The target is neurocalcin homolog isoform X1 from Lineus longissimus, possibly a single domain of it: MGSRLTKRKMGGEGSKISPKDLKDVKANTEFDSKEIKTWYKDFSQSCPEGKLGKKEMAMMFTNLFPDGDPDTFTENVFRTYDTNGDGSVDFREFMIGISVTSRGSFDEKLKWAFELYDQDNNGSISKEEAIDIITAVQKMHGTAEQSPGELVDKMFESFDLNKDGKLSKEEFIEGSRKDPSFTKMLEW

The starting binder is a 67-residue minibinder: QNAAILFFLLFFSPPEELVRKLIIYLLIIARYEADDDDDDDEEAKRKYRKAKKEVKKLKKKIEKYLQ

Structure prediction before any mutation:
Amino acid sequence: MGSRLTKRKMGGEGSKISPKDLKDVKANTEFDSKEIKTWYKDFSQSCPEGKLGKKEMAMMFTNLFPDGDPDTFTENVFRTYDTNGDGSVDFREFMIGISVTSRGSFDEKLKWAFELYDQDNNGSISKEEAIDIITAVQKMHGTAEQSPGELVDKMFESFDLNKDGKLSKEEFIEGSRKDPSFTKMLEW
Amino acid sequence: QNAAILFFLLFFSPPEELVRKLIIYLLIIARYEADDDDDDDEEAKRKYRKAKKEVKKLKKKIEKYLQ
């Protein structure tokens, strides 16, 4: 019950993924067995406790974008990777997240983006939630390119078909397919 | 602008080898810097220094690839 943490790194022999875990990750990602084994070797060497914390993820983003403030953005991304909500990202969650964001179809990536915006996980995106995420992205870069409020107003004017001030998953995805301005804000 | 690298990691997959290396080196850096109780693991220190160098190289490669 106390700390189950392994205090010592294992020798090289302990870096192989079990057949059970390999099968599970393969079934839930777009990666093949060879790719998963390569990722596991690198992940286990980098994270000997087998878990990635929010602090480590924030430092990854800080090293990518040193002029910004990544904390708010990291919180939102970490939430989408930590699918079981236990406060850490294990290898399985890590691989699923990488698979969606790097190899997902356009629709799968849009579904992930919806999760990022839907901070309280209630199935819709409010204007407030959209403003918060766009603000967090701008803080991450360290520059403000556009007014978050103006961008969100334009998005909702175009996408909010029933005019209830919220975007359903379907409205977000269909609107983004027809008017990619909102997803292109996340591009260069 | 480095905004492209963030989007690159989230929405596009350039050569898989570059992306995987970047993520893994960033993990190595983050783990080392997050450890407030610095241990005397000389192997970890070497990996950290290498990872810092490699991230700089990979960022440049990815930026050129995206142009």
């Amino acid at each position: 019950m106390g700390s189950r943490l392994t205090k010592r790194k294992m020798g090289g022999e302990g870096s192989k993924i079990s057949p059970k875990d390999l099968k599970d990750v393969k079934a839930n990602t777009e990666f093949d067995s060879k790719e998963i084994k390569t990722w596991y070797k690198d992940f286990s060497q980098s994270c000997p406790e087998g878990k990635l914390g929010k602090k480590e993820m924030a430092m990854m983003f800080t090293n990518l974008f040193p002029d910004g403030d990544p904390d708010t953005f990291t919180e939102n991304v970490f939430r989408t990777y930590d699918t079981n909500g236990d406060g850490s990202v294990d290898f399985r969650e890590f691989m699923i997240g990488i698979s969606v964001t790097s190899r997902g179809s356009f629709d799968e990536k849009l579904k992930w983006a919806f999760e990022l915006y839907d901070q309280d996980n209630n199935g819709s995106i409010s204007k407030e939630e959209a403003i918060d995420i766009i603000t967090a992205v701008q803080k991450m870069h360290g520059t403000a390119e556009q007014s978050p409020g103006e961008l969100v107003d334009k998005m909702f004017e175009s996408f909010d078909l029933n005019k209830d001030g919220k975007l359903s998953k379907e409205e977000f995805i269909e609107g983004s397919r027809k008017d990619p301005s909102f997803t292109k804000m996340l591009e260069w | 602008q480095n905004a492209a690298i963030l989007f690159f990691l989230l929405f596009f997959s350039p050569p898989e080898e570059l992306v995987r290396k970047l993520i893994i080196y960033l993990l190595i850096i983050a783990r080392y810097e997050a450890d407030d109780d610095d241990d005397d693991d000389e192997e970890a220190k070497r990996k950290y220094r290498k990872a810092k160098k490699e991230v700089k190289k990979l960022k440049k490669k990815i930026e050129k690839y995206l142009q």

The site is largely helical. Binder helix 1 lies against a hydrophobic surface that includes target F65, F73, W112 and L186. Helix 2 runs past target W39, L52, M60 and L64, with salt bridges to target D42, E56 and R103. All structures and effects below come from a structural model and are plausible but untested predictions. Each mutant is compared with the template, the best design up to that point.

The first mutant combines F to N at position 7, L to T at position 10 and E to D at position 33, and the predicted effect is neutral. In helix 1, the smaller polar residues give up contacts with target L186, F73 and W112, while in helix 2, D33 loses the hydrogen bond to target N63. The binder moves, bringing its F8 against target W112 and its F12 against S102, which may compensate. The template stays.

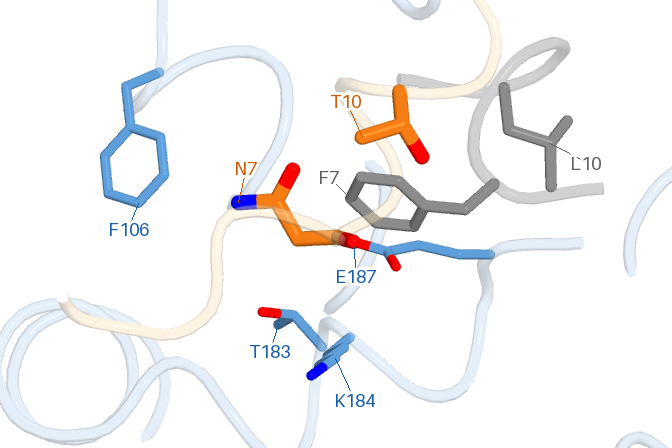
F to N at position 7 and L to T at position 10 near target F106, T183, K184 and E187, with the old binder overlaid on the new pose, old side chains gray, new ones orange and target residues blue. Only one of the repeated predictions is pictured each time, with dashes for its possible hydrogen bonds; only those that persist from model to model count as bonds in the text.

L to I at position 10, made alone, is also computed to be neutral. The leucine rests against target F73 and W112, whereas the isoleucine finds no consistent partner in the altered pose. Those leucine contacts appear dispensable, and the swap is not kept.

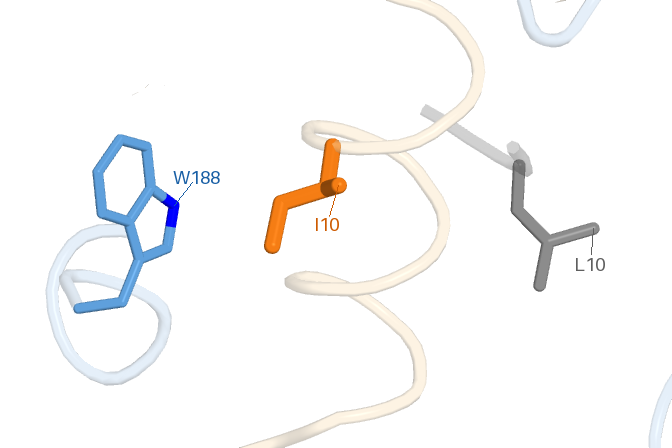
L to I at position 10 near target W188, with the old binder overlaid on the new pose.

For L to I at position 26, the predicted effect is negative. Binder L26, in helix 2, lies against target M60, N63 and L64, and with isoleucine the model cannot place the binder reliably. The two side chains are equally large and similarly hydrophobic, so the likely problem is shape, since isoleucine branches closer to the backbone.

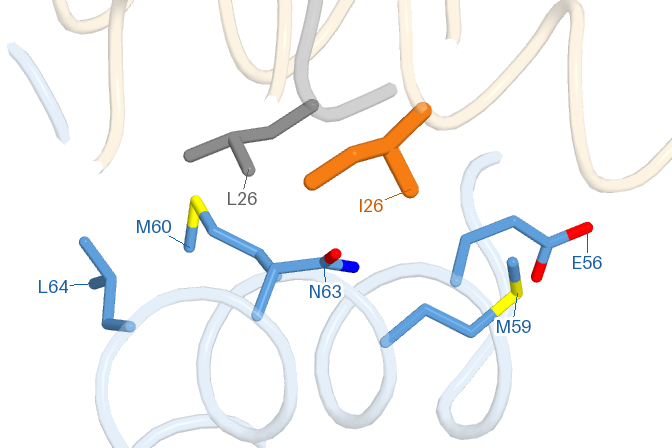
L to I at position 26 with target E56, M59, M60, N63 and L64.

F to I at position 12 makes no appreciable computed difference. The ring, at the end of helix 1, touches target E187, a poor chemical match for it. Isoleucine loses that contact, while binder F7 reaches target F73 as the binder resettles. The template is unchanged.

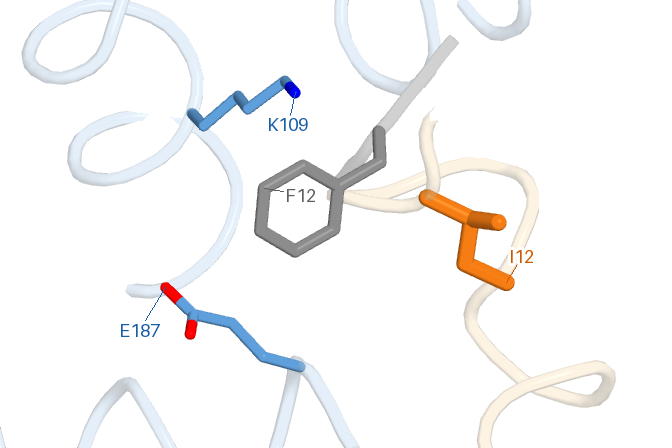
F to I at position 12 with target K109 and E187.

Swapping A to F at position 34 is computed to be neutral. The alanine, at the end of helix 2, touches target K55 and M59 and makes a backbone hydrogen bond to K55. Phenylalanine keeps both neighbors and adds target E56, but the hydrogen bond disappears. This apparently even trade is not adopted.

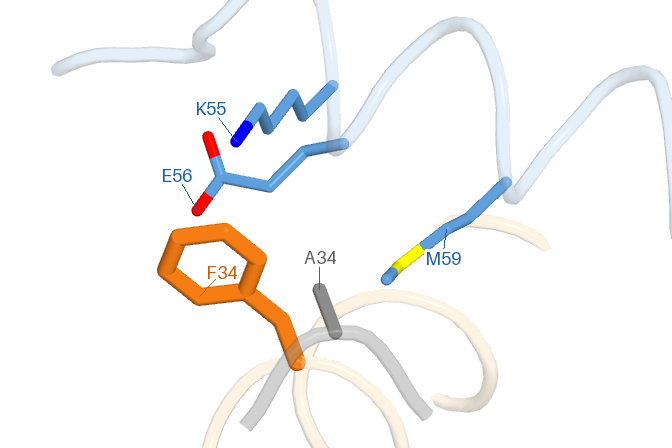
A to F at position 34 with target K55, E56 and M59.

The predicted effect of E to K at position 33 is negligible. Lysine still lies along target M59 but loses the hydrogen bond to N63, and the rearranged binder brings its R31 near target P48 and the like-charged R8. Neither the negative charge nor that bond seems essential, although the template retains E33.

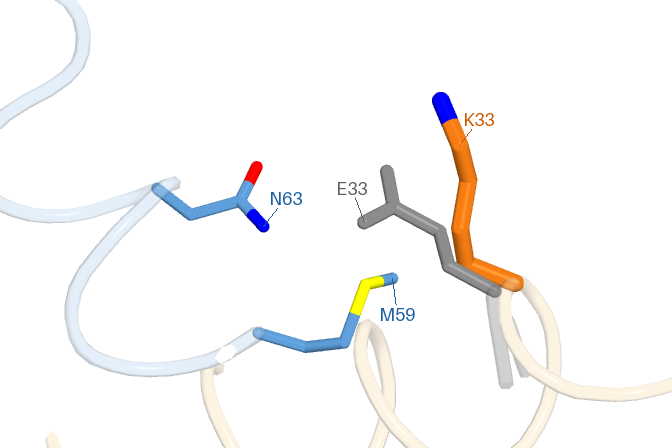
E to K at position 33 with target M59 and N63.

L to T at position 27 is computed to be unfavorable. Binder L27 sits among target S46, L52 and M60, and the mutant has no dependable placement. Threonine is probably too short and too polar for this mostly hydrophobic spot, so leucine stays.

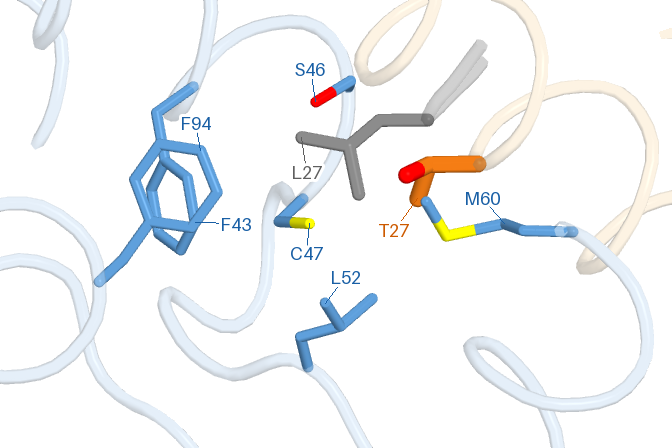
L to T at position 27 with target F43, S46, C47, L52, M60 and F94.

With L to E at position 26, L to A at position 27 and E to F at position 43, the predicted effect is strongly negative. The binding mode becomes uncertain. A charge replaces the leucine beside target M60 and L64, and a methyl group replaces the one beside L52, while binder E43 in helix 3 has no regular contact to lose. The leucine swaps are the likelier causes, though their shares cannot be separated.

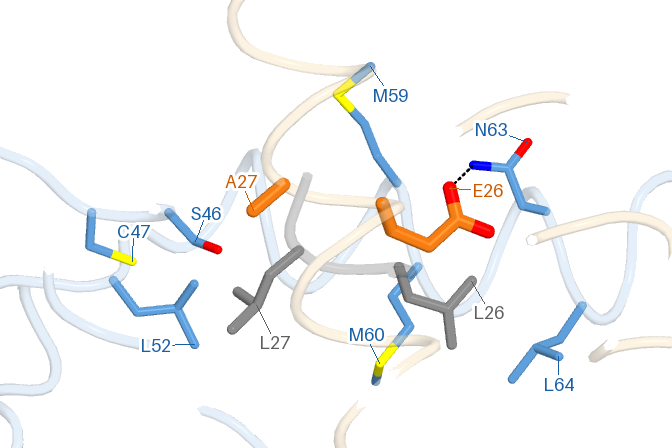
L to E at position 26 and L to A at position 27 with target S46, C47, L52, M59, M60, N63 and L64.

A to Y at position 3 is computed to have little effect. The alanine, near the start of helix 1, touches target H141. The larger tyrosine makes no lasting contact once the binder readjusts, and it is not carried forward.

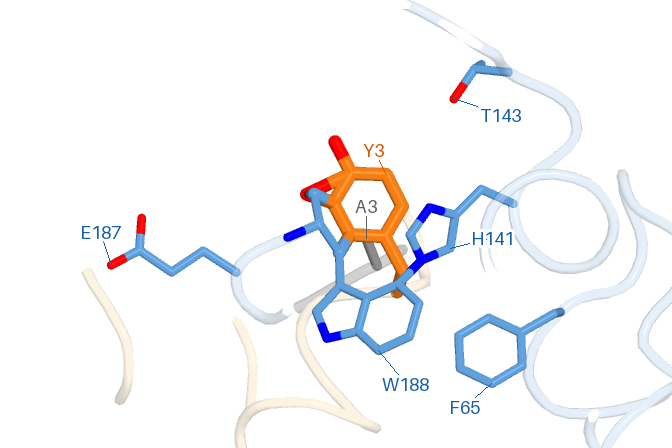
A to Y at position 3 with target F65, H141, T143, E187 and W188.

Together, A to S at position 4, L to I at position 10 and A to G at position 30 are computed to be favorable. In a changed pose, binder residue 4 grazes target F182 instead of W188, and residue 10 leaves F73 and W112 for H141. G30 only brushes target E56, M59 and M60, while binder A34 gains E56. Removing a methyl group may let helix 2 settle differently, but no single swap can be credited, and the isoleucine alone is neutral. All three enter the template.

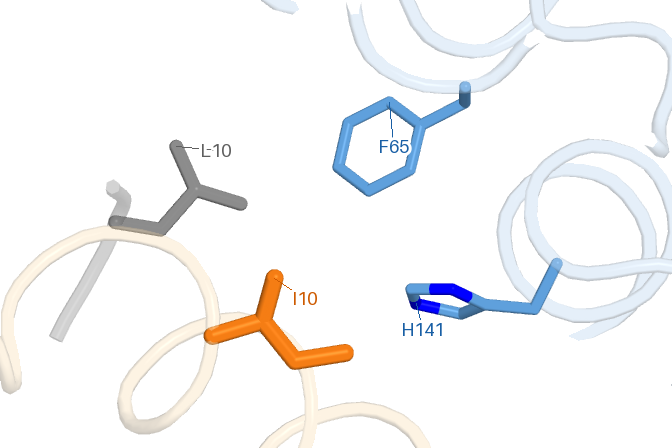
L to I at position 10 near target F65 and H141, with the old binder overlaid on the new pose.

On this template, D to S at position 35 has a neutral predicted effect. The position lies in the binder loop after helix 2, and neither side chain engages the target consistently. The binder moves, but the aspartate is retained.

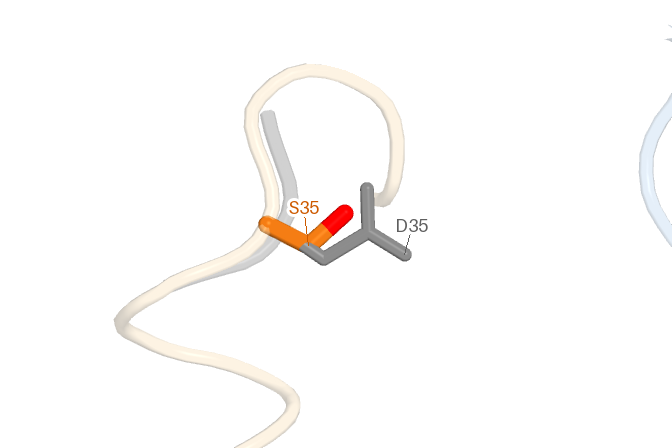
D to S at position 35, with no target residue near enough to draw.

The combination of F to Q at position 8, L to W at position 26 and I to S at position 29 is computed to be strongly unfavorable. No reliable complex emerges. Binder F8 has no persistent partner in the template, whereas L26 meets target M60, N63 and L64, and I29 also meets N63. Tryptophan may be too bulky here, although the other swaps could contribute.

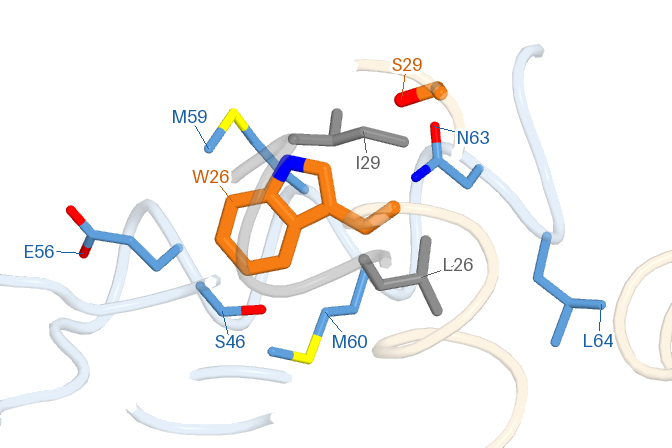
L to W at position 26 and I to S at position 29 with target S46, E56, M59, M60, N63 and L64.

For A to L at position 34, the predicted effect is negative. The alanine now contacts target K55 and E56, while leucine contacts E56 and M59 in a displaced pose. Size alone is an unlikely explanation, because phenylalanine is tolerated on the starting template. Losing K55, which phenylalanine keeps, may matter more, and alanine stays.

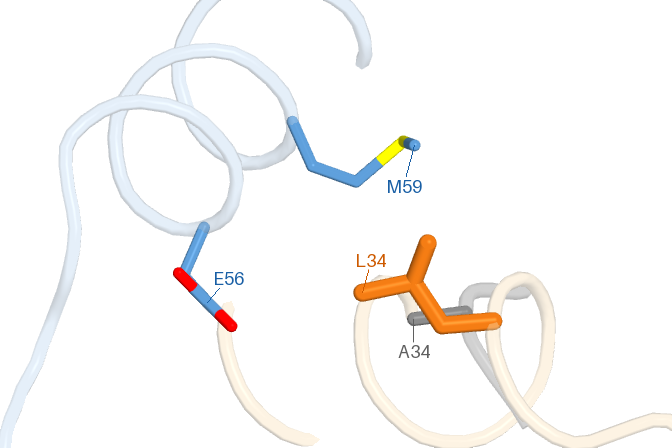
A to L at position 34 near target E56 and M59, with the old binder overlaid on the new pose.

Q to E at position 1, I to V at position 5 and L to Q at position 6 are jointly computed to be neutral. In this template, binder Q1 only grazes target K154, L6 only grazes M185, and I5 has no regular partner. None of the replacements holds a contact, but there seems to be little to lose. They are not kept.

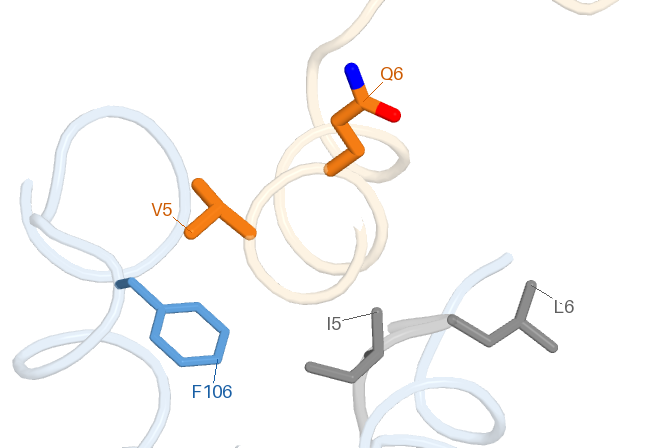
I to V at position 5 and L to Q at position 6 near target F106, with the old binder overlaid on the new pose.

R to M at position 31 is computed to be favorable. The arginine forms a salt bridge with target E56 in the starting design, but in the current template it only lies against P48. Methionine contacts target C47 and E56, and as the binder reseats, its L27 gains target F43, its F11 gains K109 and its F7 gains K184. A flexible, uncharged side chain probably suits this spot better than an arginine without its salt bridge. This mutant becomes the template.

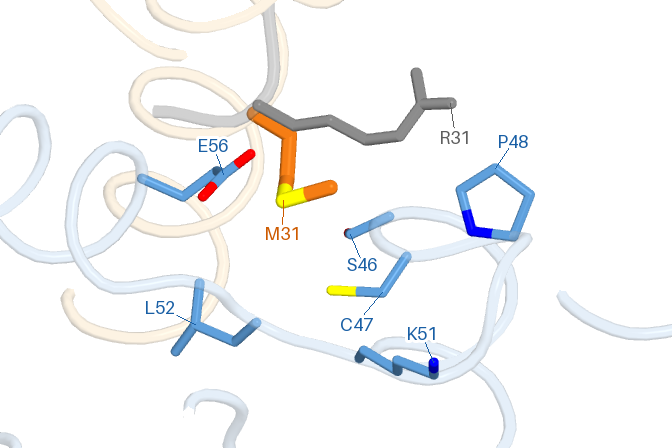
R to M at position 31 with target S46, C47, P48, K51, L52 and E56.

The predicted effect of F to D at position 7, L to A at position 26 and E to M at position 33 is strongly negative. Residue 7 exchanges target T183, K184 and E187 for M185, and both A26 and M33 lose their links to target N63. Helix 1 also rearranges: binder L6 leaves target F73, and I10 loses W112 and its backbone hydrogen bond to K109. New contacts, such as binder L9 with target F73, apparently fail to compensate. No one swap is isolated, and all are dropped.

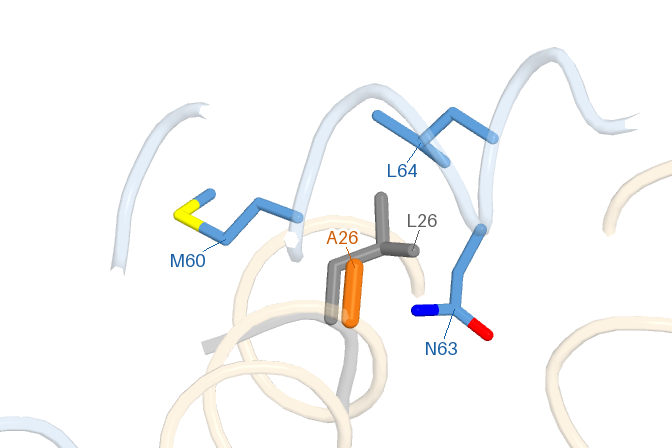
L to A at position 26 with target M60, N63 and L64.

L to M at position 26 is computed to be unfavorable. Methionine keeps target M60 and L64 but loses N63. As with isoleucine, hydrophobicity alone is insufficient, which suggests that this patch needs the particular shape of leucine. The template keeps L26.

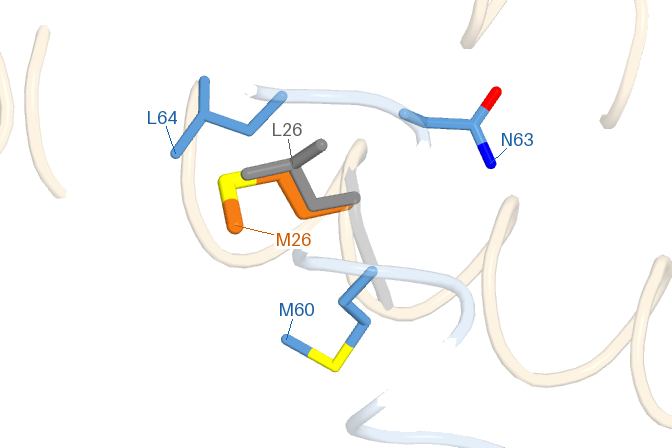
L to M at position 26 with target M60, N63 and L64.

For L to I at position 9, the predicted effect is strongly positive. Its own contacts do not explain this, since leucine only skims target T101 and isoleucine has no stable partner. Elsewhere in helix 1, binder I5 gains target F65, I10 gains W188, and F7 trades K184 and E187 for L186. The swap may act indirectly, by seating nonpolar side chains against nonpolar partners, and it is kept.

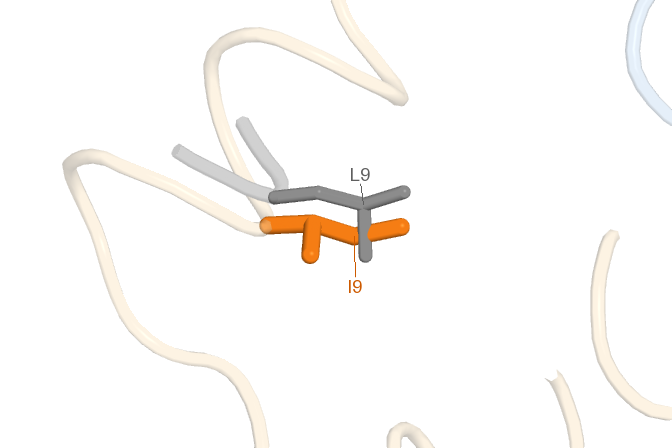
L to I at position 9, with no target residue near enough to draw.

This last mutant is the best design overall, with a confidently modelled interface and a large computed advantage over the start. It carries S4, I9, I10, G30 and M31: QNASILFFIIFFSPPEELVRKLIIYLLIIGMYEADDDDDDDEEAKRKYRKAKKEVKKLKKKIEKYLQ

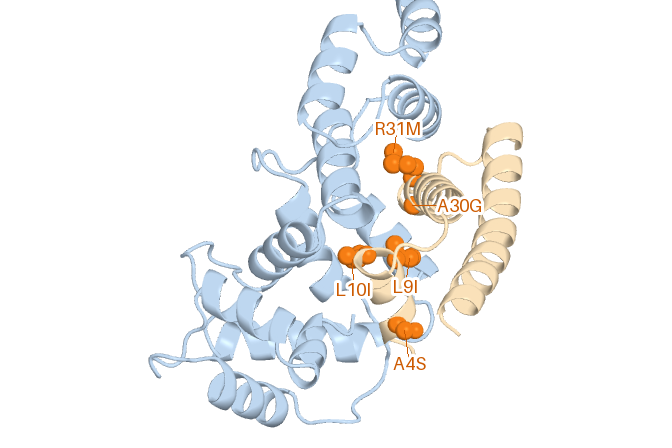
The final complex, with the target pale blue, the binder pale orange and the side chains that differ from the start shown as orange spheres.

Against this target, the predictions favor a hydrophobic center on helix 2, with leucine at binder position 26 against target M60, N63 and L64, and at position 27 against F43, S46, C47, L52 and M60. Every mutant that alters either leucine fares worse. Binder I23 and I24 extend this surface over target W39, and methionine is preferred to arginine at position 31, beside target C47 and E56. Position 34 does well with alanine and poorly with leucine.

On helix 1, the favored arrangement puts binder I5 and L6 against target F65, I10 against W112 and W188, and F7 and F11 against L186. Isoleucine is preferred at position 9, although it lies outside direct contact. Salt bridges flank the interface, joining binder E16, R20 and D36 to target R103, D42 and K55 respectively, but none is tested by a swap. The predictions chiefly warn against shrinking, reshaping or adding polarity to positions 26 and 27, and they show no gain from aromatic bulk at positions 3 and 34.